Interviewer: The target is the formylmethanofuran dehydrogenase subunit E domain-containing protein from Thermoplasmata.

Target sequence: MYEALKQIKNFHGHLGPYAVIGYRMGLIAKEKVNGNPFSLNATVWTNNIPPMSCVIDGIQISSGCTLGKGNISLKKSNFIKAEFYSKDGQFLQIVLKPEIKEEIDQNVNNKNIINYSEKIFKRSDFELFDIKK

Starting nanobody, numbered sequentially: QVQLQESGGGLVQPGGSLRLSCAASGRILSIHAASWFRQAPGKEREFVAVAIFVAGRTFYADSVQGRFTVSRDDAKNTVYLQMNSLKPEDTAVYYCAIYADTGEYDSDLYWGQGTQVTVSA

This is the structural model for those sequences.
């Protein structure tokens, strides 16, 4: 946990729940698909406005799908979904549960954001996401 | 609900060409990605090609690079594998897999039934 949160904070500039969500999505992708950052591709549905858009940074840190490598693409949406594809034809879909997004949007503030982000990091995959392979 | 129909296989001489089709029917909003695999008798299924249409990226196995091309026709919900300069080692049953959006937030992977390609003198 501490190493992951440190990576997020160092890259993203602070610790937030959507960066944590994205970090968790990228970990699932590496576990369930090819973990090689040069063979993995991501398409991320999110909006262009923080805090929701911070999911992009989390995915970049953990998955190795980055703008610099050209293996991450963005689609505008009002929901958070990531699709991961390997060069050997494997597919994975991860959708943030709408009730989790609503929970974050309604309860997180400047005073609790760090504590809330740590709580989100500790929740299980099936509590946070709908996952299809 | 969603069904894939593969076609375009058959017998061809070395150096020849075939175009495999993988047509999707049913309720599909969009095709996000498609891949092709093949399995020769007594061998394990192997990767041939993947096109990630939502990202505009395509990758090929080293053994087919430069000879095979994946494409699609969005109006027909059909994915193609153009196979040129065919060799006897390309002989296999070819399977398509389509990752398609069938509803809001929901994408699923669908497999074709397979089509035989035989490259023989």
């Amino acid at each position: 946990m501490y190493e992951a949160l440190k990576q997020i904070k160092n890259f993203h500039g602070h610790l937030g729940p959507y960066a944590v969500i994205g970090y968790r999505m990228g970990l699932i992708a590496k576990e369930k698909v090819n973990g090689n950052p040069f063979s993995l591709n991501a398409t991320v549905w999110t909006n262009n406005i923080p805090p929701m858009s911070c999911v992009i940074d989390g995915i970049q840190i953990s998955s190795g799908c980055t703008l610099g490598k050209g293996n991450i693409s963005l689609k505008k949406s009002n929901f958070i979904k990531a699709e991961f594809y390997s060069k050997d034809g494997q597919f994975l879909q991860i959708v943030l549960k709408p009730e989790i997004k609503e929970e974050i949007d309604q309860n997180v503030n400047n005073k609790n954001i760090i504590n809330y982000s740590e709580k989100i990091f500790k929740r299980s995959d099936f509590e946070l996401f709908d996952i299809k392979k | 609900q969603v069904q894939l129909q593969e076609s375009g296989g058959g017998l061809v001489q070395p150096g020849g060409s075939l175009r495999l089709s993988c047509a999707a029917s049913g309720r599909i909003l969009s095709i996000h990605a498609a891949s092709w695999f093949r399995q020769a008798p007594g061998k394990e299924r192997e990767f041939v090609a993947v096109a990630i249409f939502v990202a505009g990226r395509t990758f090929y196995a080293d053994s087919v690079q430069g000879r095979f091309t994946v494409s699609r026709d969005d109006a027909k919900n059909t994915v193609y594998l153009q196979m040129n300069s065919l060799k006897p080692e390309d002989t296999a049953v070819y399977y398509c897999a389509i990752y398609a959006d069938t509803g809001e937030y929901d994408s699923d992977l669908y497999w074709g039934q397979g089509t035989q390609v035989t490259v023989s003198a």

Designer: Every structure and binding outcome here is computed, not measured.

Interviewer: Does R57K make the binder stick better?

Designer: No, predicted binding stays roughly where it was. In CDR2, lysine keeps arginine's hydrogen bonds to target N41 and the G70 backbone, though it no longer rests against N41. The starting design remains the parent.

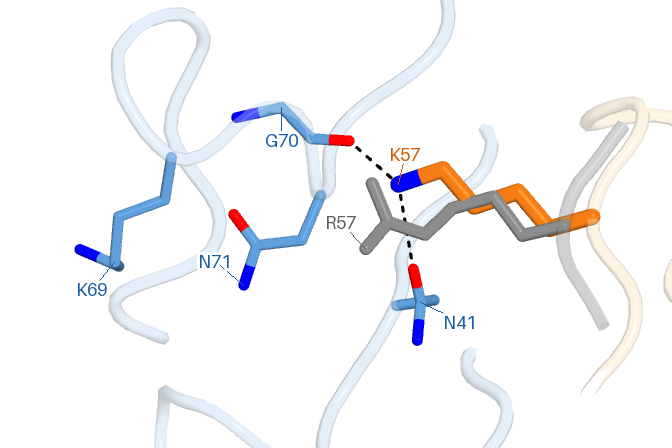
R57K near target N41 and G70, with the old side chain gray, the new one orange and target residues blue. Here and below, any dashes link polar atoms that lie close in one sampled model; only those that persist from model to model count as bonds in the text.

Interviewer: Any binding benefit from R57K+D106Y?

Designer: Yes, a predicted benefit, and this becomes the parent. In CDR3, D106 had a salt bridge to target K132. Tyrosine instead lies against Q93, V95, D130 and K132, hydrogen-bonding to D130. Since R57K alone was neutral, that broader contact probably explains the gain.

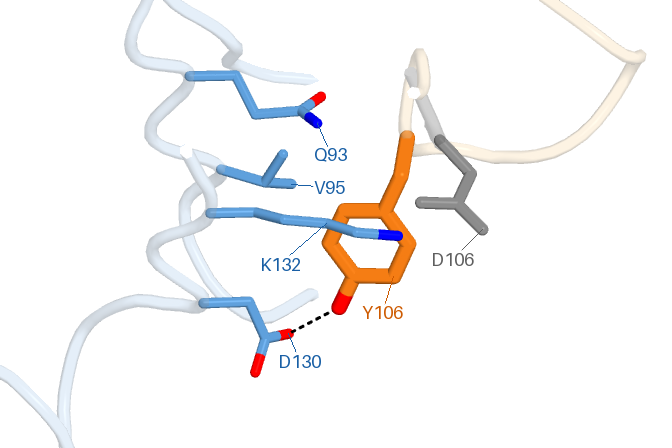
D106Y beside target Q93, V95, D130 and K132.

Interviewer: Is binding better after Y99K, or not?

Designer: It's predicted to be worse. This CDR3 tyrosine touches target E83, Y85 and F91. Lysine keeps only F91 and adds a hydrogen bond to the K133 backbone. Contacts alone can't say whether the missing ring or something particular to lysine is responsible.

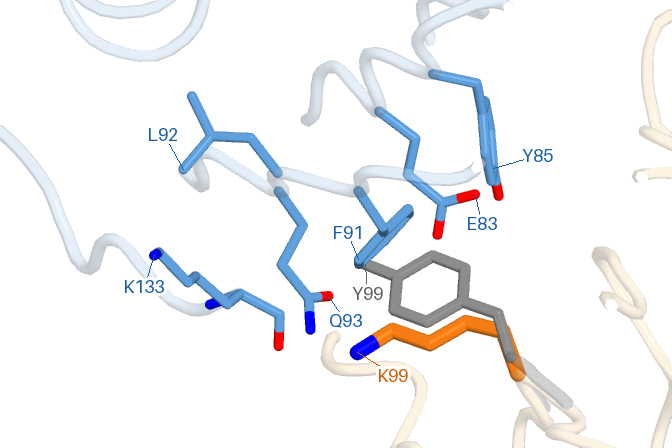
Y99K near target E83, Y85, F91 and K133.

Interviewer: Could I52L weaken the interaction?

Designer: Unlikely; it should stay similar in the model. Both side chains at this CDR2 position meet target N41 and Y85, so the spot seems to accept either hydrophobic shape. The parent keeps isoleucine.

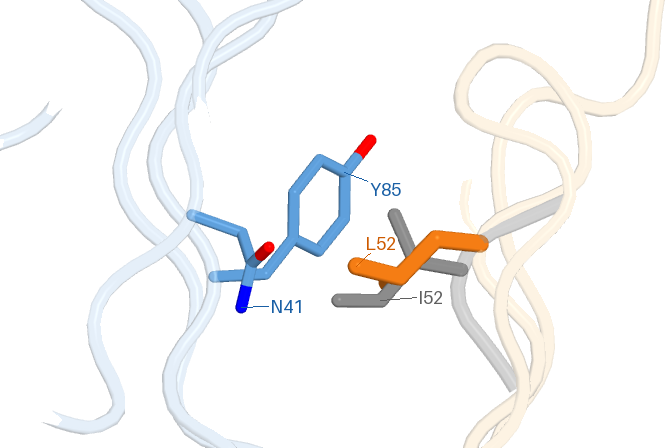
I52L beside target N41 and Y85.

Interviewer: Tell me whether Y99R+Y106I gains or loses affinity.

Designer: It gains predicted affinity and becomes the parent. Arginine touches only target F91, while isoleucine keeps Q93 and K132 but gives up V95 and D130. Elsewhere, binder S107 regains a hydrogen bond to target Q93, and binder Y105 reaches V95. Both mutated residues touch less, so their own contacts don't explain the gain.

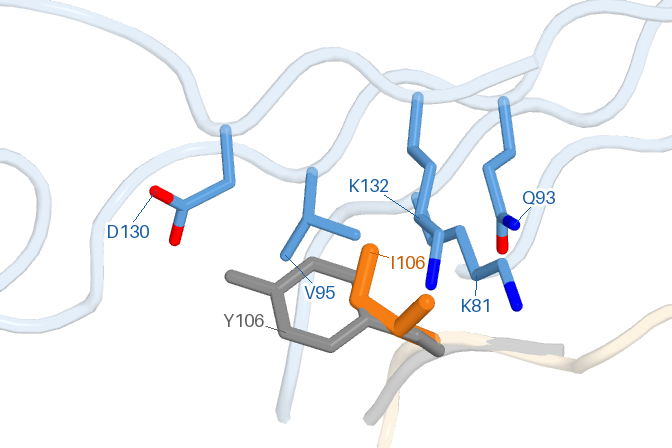
Y106I near target Q93, V95, D130 and K132.

Interviewer: Will H32F+R99K let the binder engage more strongly?

Designer: No, far less strongly in the prediction, which yields no reliable bound arrangement. In the parent, H32 of CDR1 sits against target W45 and hydrogen-bonds to E83. Phenylalanine cannot make that bond, but R99 also loses its arginine, so I can't divide the blame.

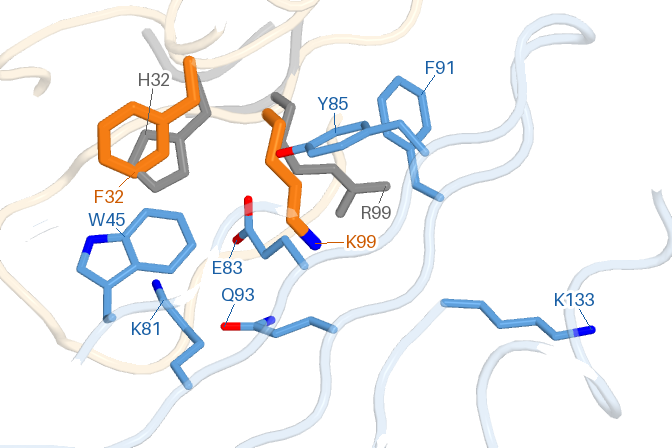
H32F+R99K near target W45, E83 and F91.

Interviewer: Does H32F+A33I improve binding?

Designer: No, predicted binding is much worse. F32 only grazes target E83, without the hydrogen bond or the W45 contact. Next door, A33 touched target Y85, whereas isoleucine meets F91. Both H32F mutants fare badly, suggesting that a polar ring matters here, though neither isolates it.

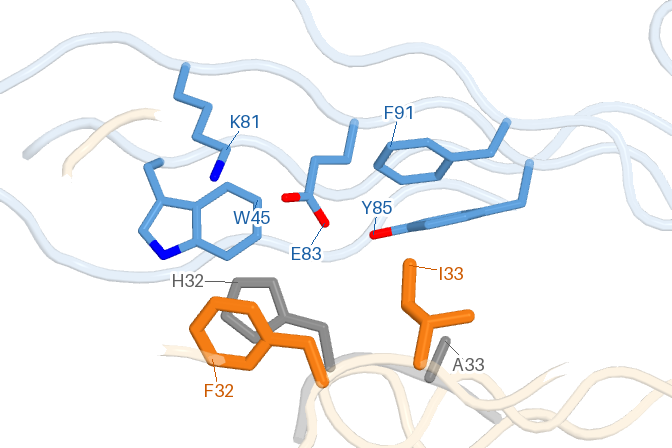
H32F+A33I near target W45, E83, Y85 and F91.

Interviewer: Is there any benefit from G56D?

Designer: No benefit and no harm are predicted. Neither glycine nor aspartate makes lasting contact with the target from this CDR2 position, which may be why the charge is tolerated.

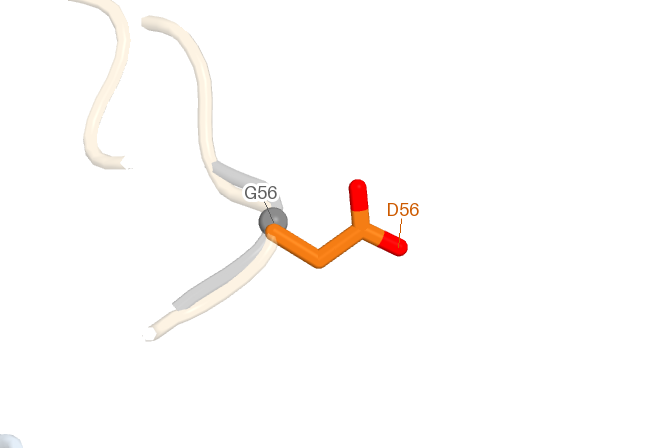
G56D, with no target residue close enough to draw.

Interviewer: After A55H+R99Y, is binding better?

Designer: Not better; the prediction is essentially unchanged. A55 in CDR2 only brushed target T43 and S73. Histidine nestles among N41, A42, I72 and S73, hydrogen-bonding to T43, S73 and the A42 backbone, while Y99 recovers E83 and Y85. However, binder V54 loses target T43 and W45, so gains and losses may cancel. The parent stays.

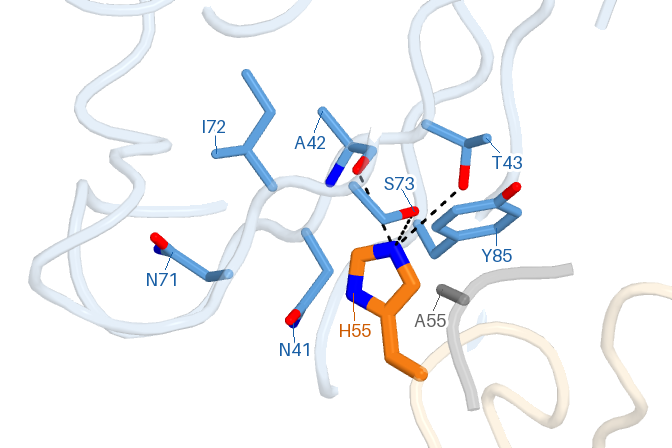
A55H among target N41, A42, T43, I72 and S73.

Interviewer: Might R99Y+D108S weaken the interaction?

Designer: Yes, the model says it likely does. Y99 adds target E83, Y85 and Q93 to the F91 contact. But D108 in CDR3 trades its salt bridge with target K132 for serine's hydrogen bond, and binder S107 loses a bond to Q93. The lost charge pairing is a plausible cause, although R99Y may contribute.

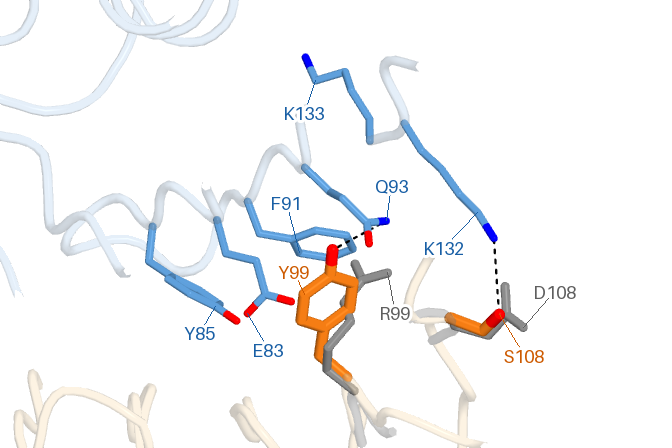
R99Y+D108S near target E83, Y85, F91, Q93 and K132.

Interviewer: Does Y105H+I106E gain affinity or lose it?

Designer: Neither; predicted affinity is about the same. H105 keeps tyrosine's contact with target F79 and its backbone hydrogen bond to K81, but loses V95 and P98. E106 still touches Q93 and forms a salt bridge with K132, perhaps offset by repulsion from nearby target D130.

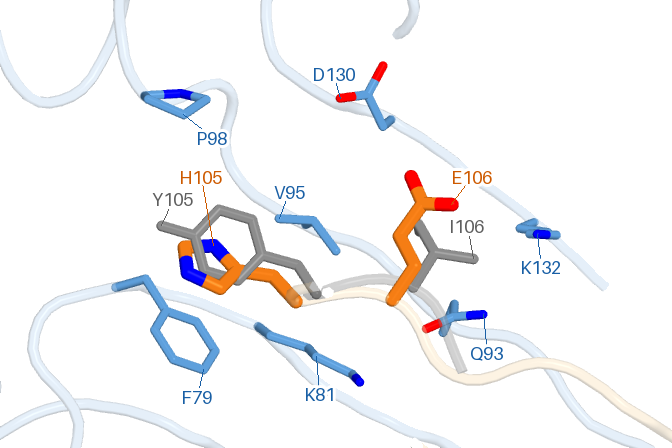
Y105H+I106E near target F79, K81, V95, D130 and K132.

Interviewer: Will F59N+S107R strengthen the engagement?

Designer: No, it is predicted to be far weaker, with no dependable complex. In the parent, F59 of CDR2 lies against target N41 and K87, and S107 of CDR3 hydrogen-bonds to E83 and Q93. Losing the ring could hurt, as could forcing arginine into a serine's space.

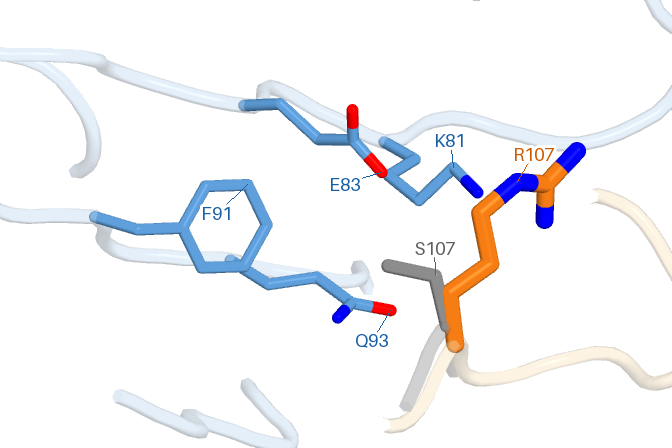
S107R near target K81, E83, F91 and Q93.

Interviewer: Does the binder stick better with V54L+S107Q?

Designer: No, modelled binding gets worse. In CDR2, leucine keeps valine's contacts with target T43 and W45 but loses the backbone hydrogen bond to K75. Q107 retains the backbone bond to Q93 without serine's side-chain bonds to E83 and Q93. Either longer side chain may fit poorly.

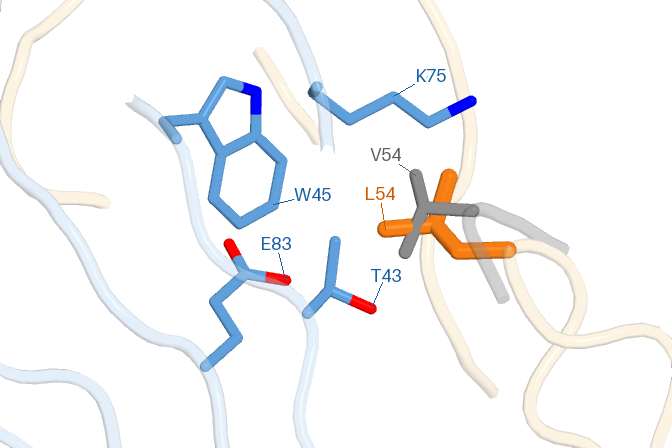
V54L near target T43, W45 and K75.

Interviewer: Any benefit from I106Y?

Designer: None predicted, and no harm, so isoleucine stays. Tyrosine regains target V95 and D130, while binder S107 loses a hydrogen bond to Q93. This mutant is also the earlier parent with only Y99R added, which suggests arginine drove that pair's gain.

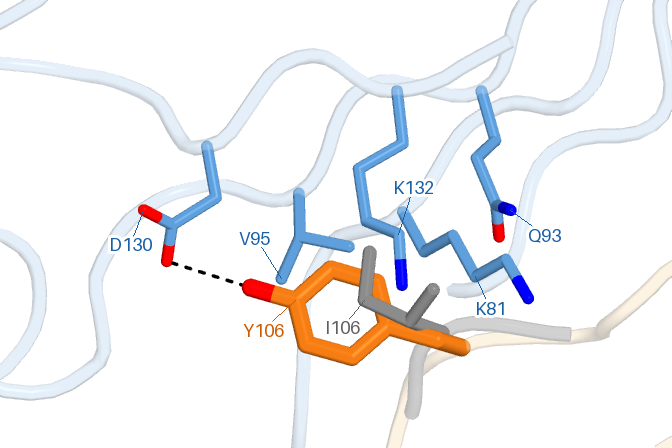
I106Y beside target Q93, V95, D130 and K132.

Interviewer: Is binding better after S107G, or not?

Designer: It's far worse in the prediction. The backbone bond to target Q93 survives, but the hydroxyl's bonds to E83 and Q93 vanish, and binder Y105 loses its hold on target F79 and K81. This mutation comes alone, so serine itself matters, probably by anchoring a loop that glycine loosens.

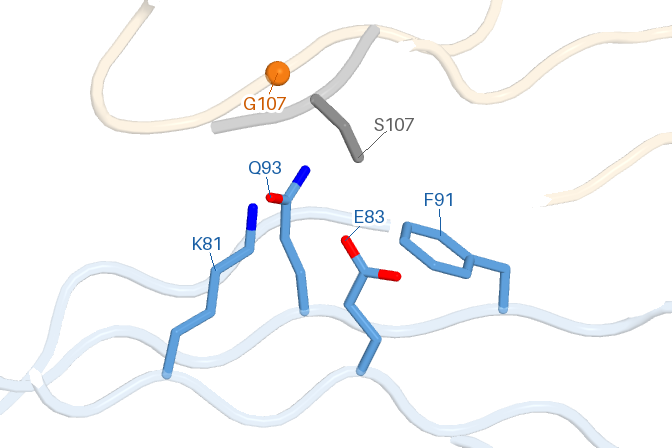
S107G near target K81, E83 and Q93.

Interviewer: Could F53I weaken the interaction?

Designer: Unlikely; it is predicted to strengthen it, and it is kept. Neither residue at this CDR2 position steadily touches the target. Binder I52 regains target N41, and binder F59 gains Y85 and S86, so the effect may be indirect, through how the loop settles.

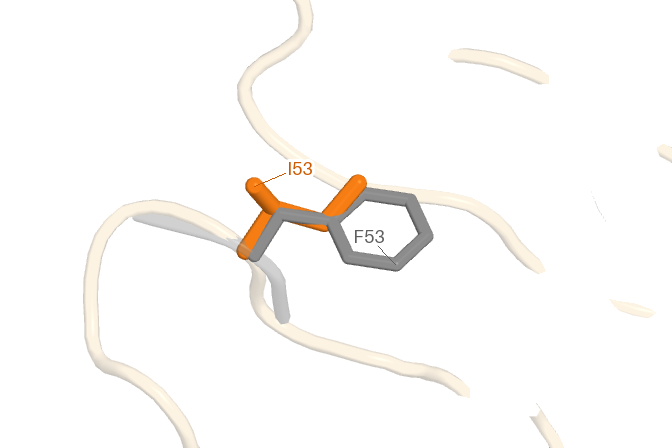
F53I, with no target residue close enough to draw.

Interviewer: Which design is best overall?

Designer: That last mutant, F53I+R57K+Y99R+D106I relative to the start. Its predicted binding is far better than the starting design's, and its interface is modelled with confidence.

Final sequence: QVQLQESGGGLVQPGGSLRLSCAASGRILSIHAASWFRQAPGKEREFVAVAIIVAGKTFYADSVQGRFTVSRDDAKNTVYLQMNSLKPEDTAVYYCAIRADTGEYISDLYWGQGTQVTVSA

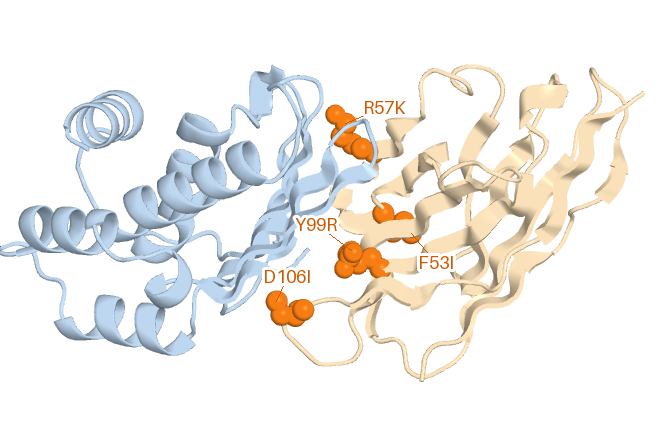
The final complex, with the target pale blue, the binder pale orange and side chains that differ from the start as orange spheres.

Interviewer: What does this target want from a binder?

Designer: The predictions favor polar anchors surrounded by hydrophobic contact, largely across the target's strands. The clearest anchor is binder S107, a small hydroxyl bonding to target E83 and Q93. Paired mutants also support H32 against target W45 and E83, and acidic D108 opposite K132.

Around those, the modelled interface uses aliphatic side chains at binder 52 and 54 against target N41, Y85, T43 and W45, and aromatic rings at 59 and 105 against K87 and F79. It favors arginine at 99 beside target F91, and isoleucine over phenylalanine at 53. Position 106 is permissive, with isoleucine or tyrosine reaching target Q93 and K132.

The predictions argue against replacing S107 and against lysine at 99, and less certainly against phenylalanine at 32 or losing the charge at 108. Extra contacts alone don't reliably improve predicted binding.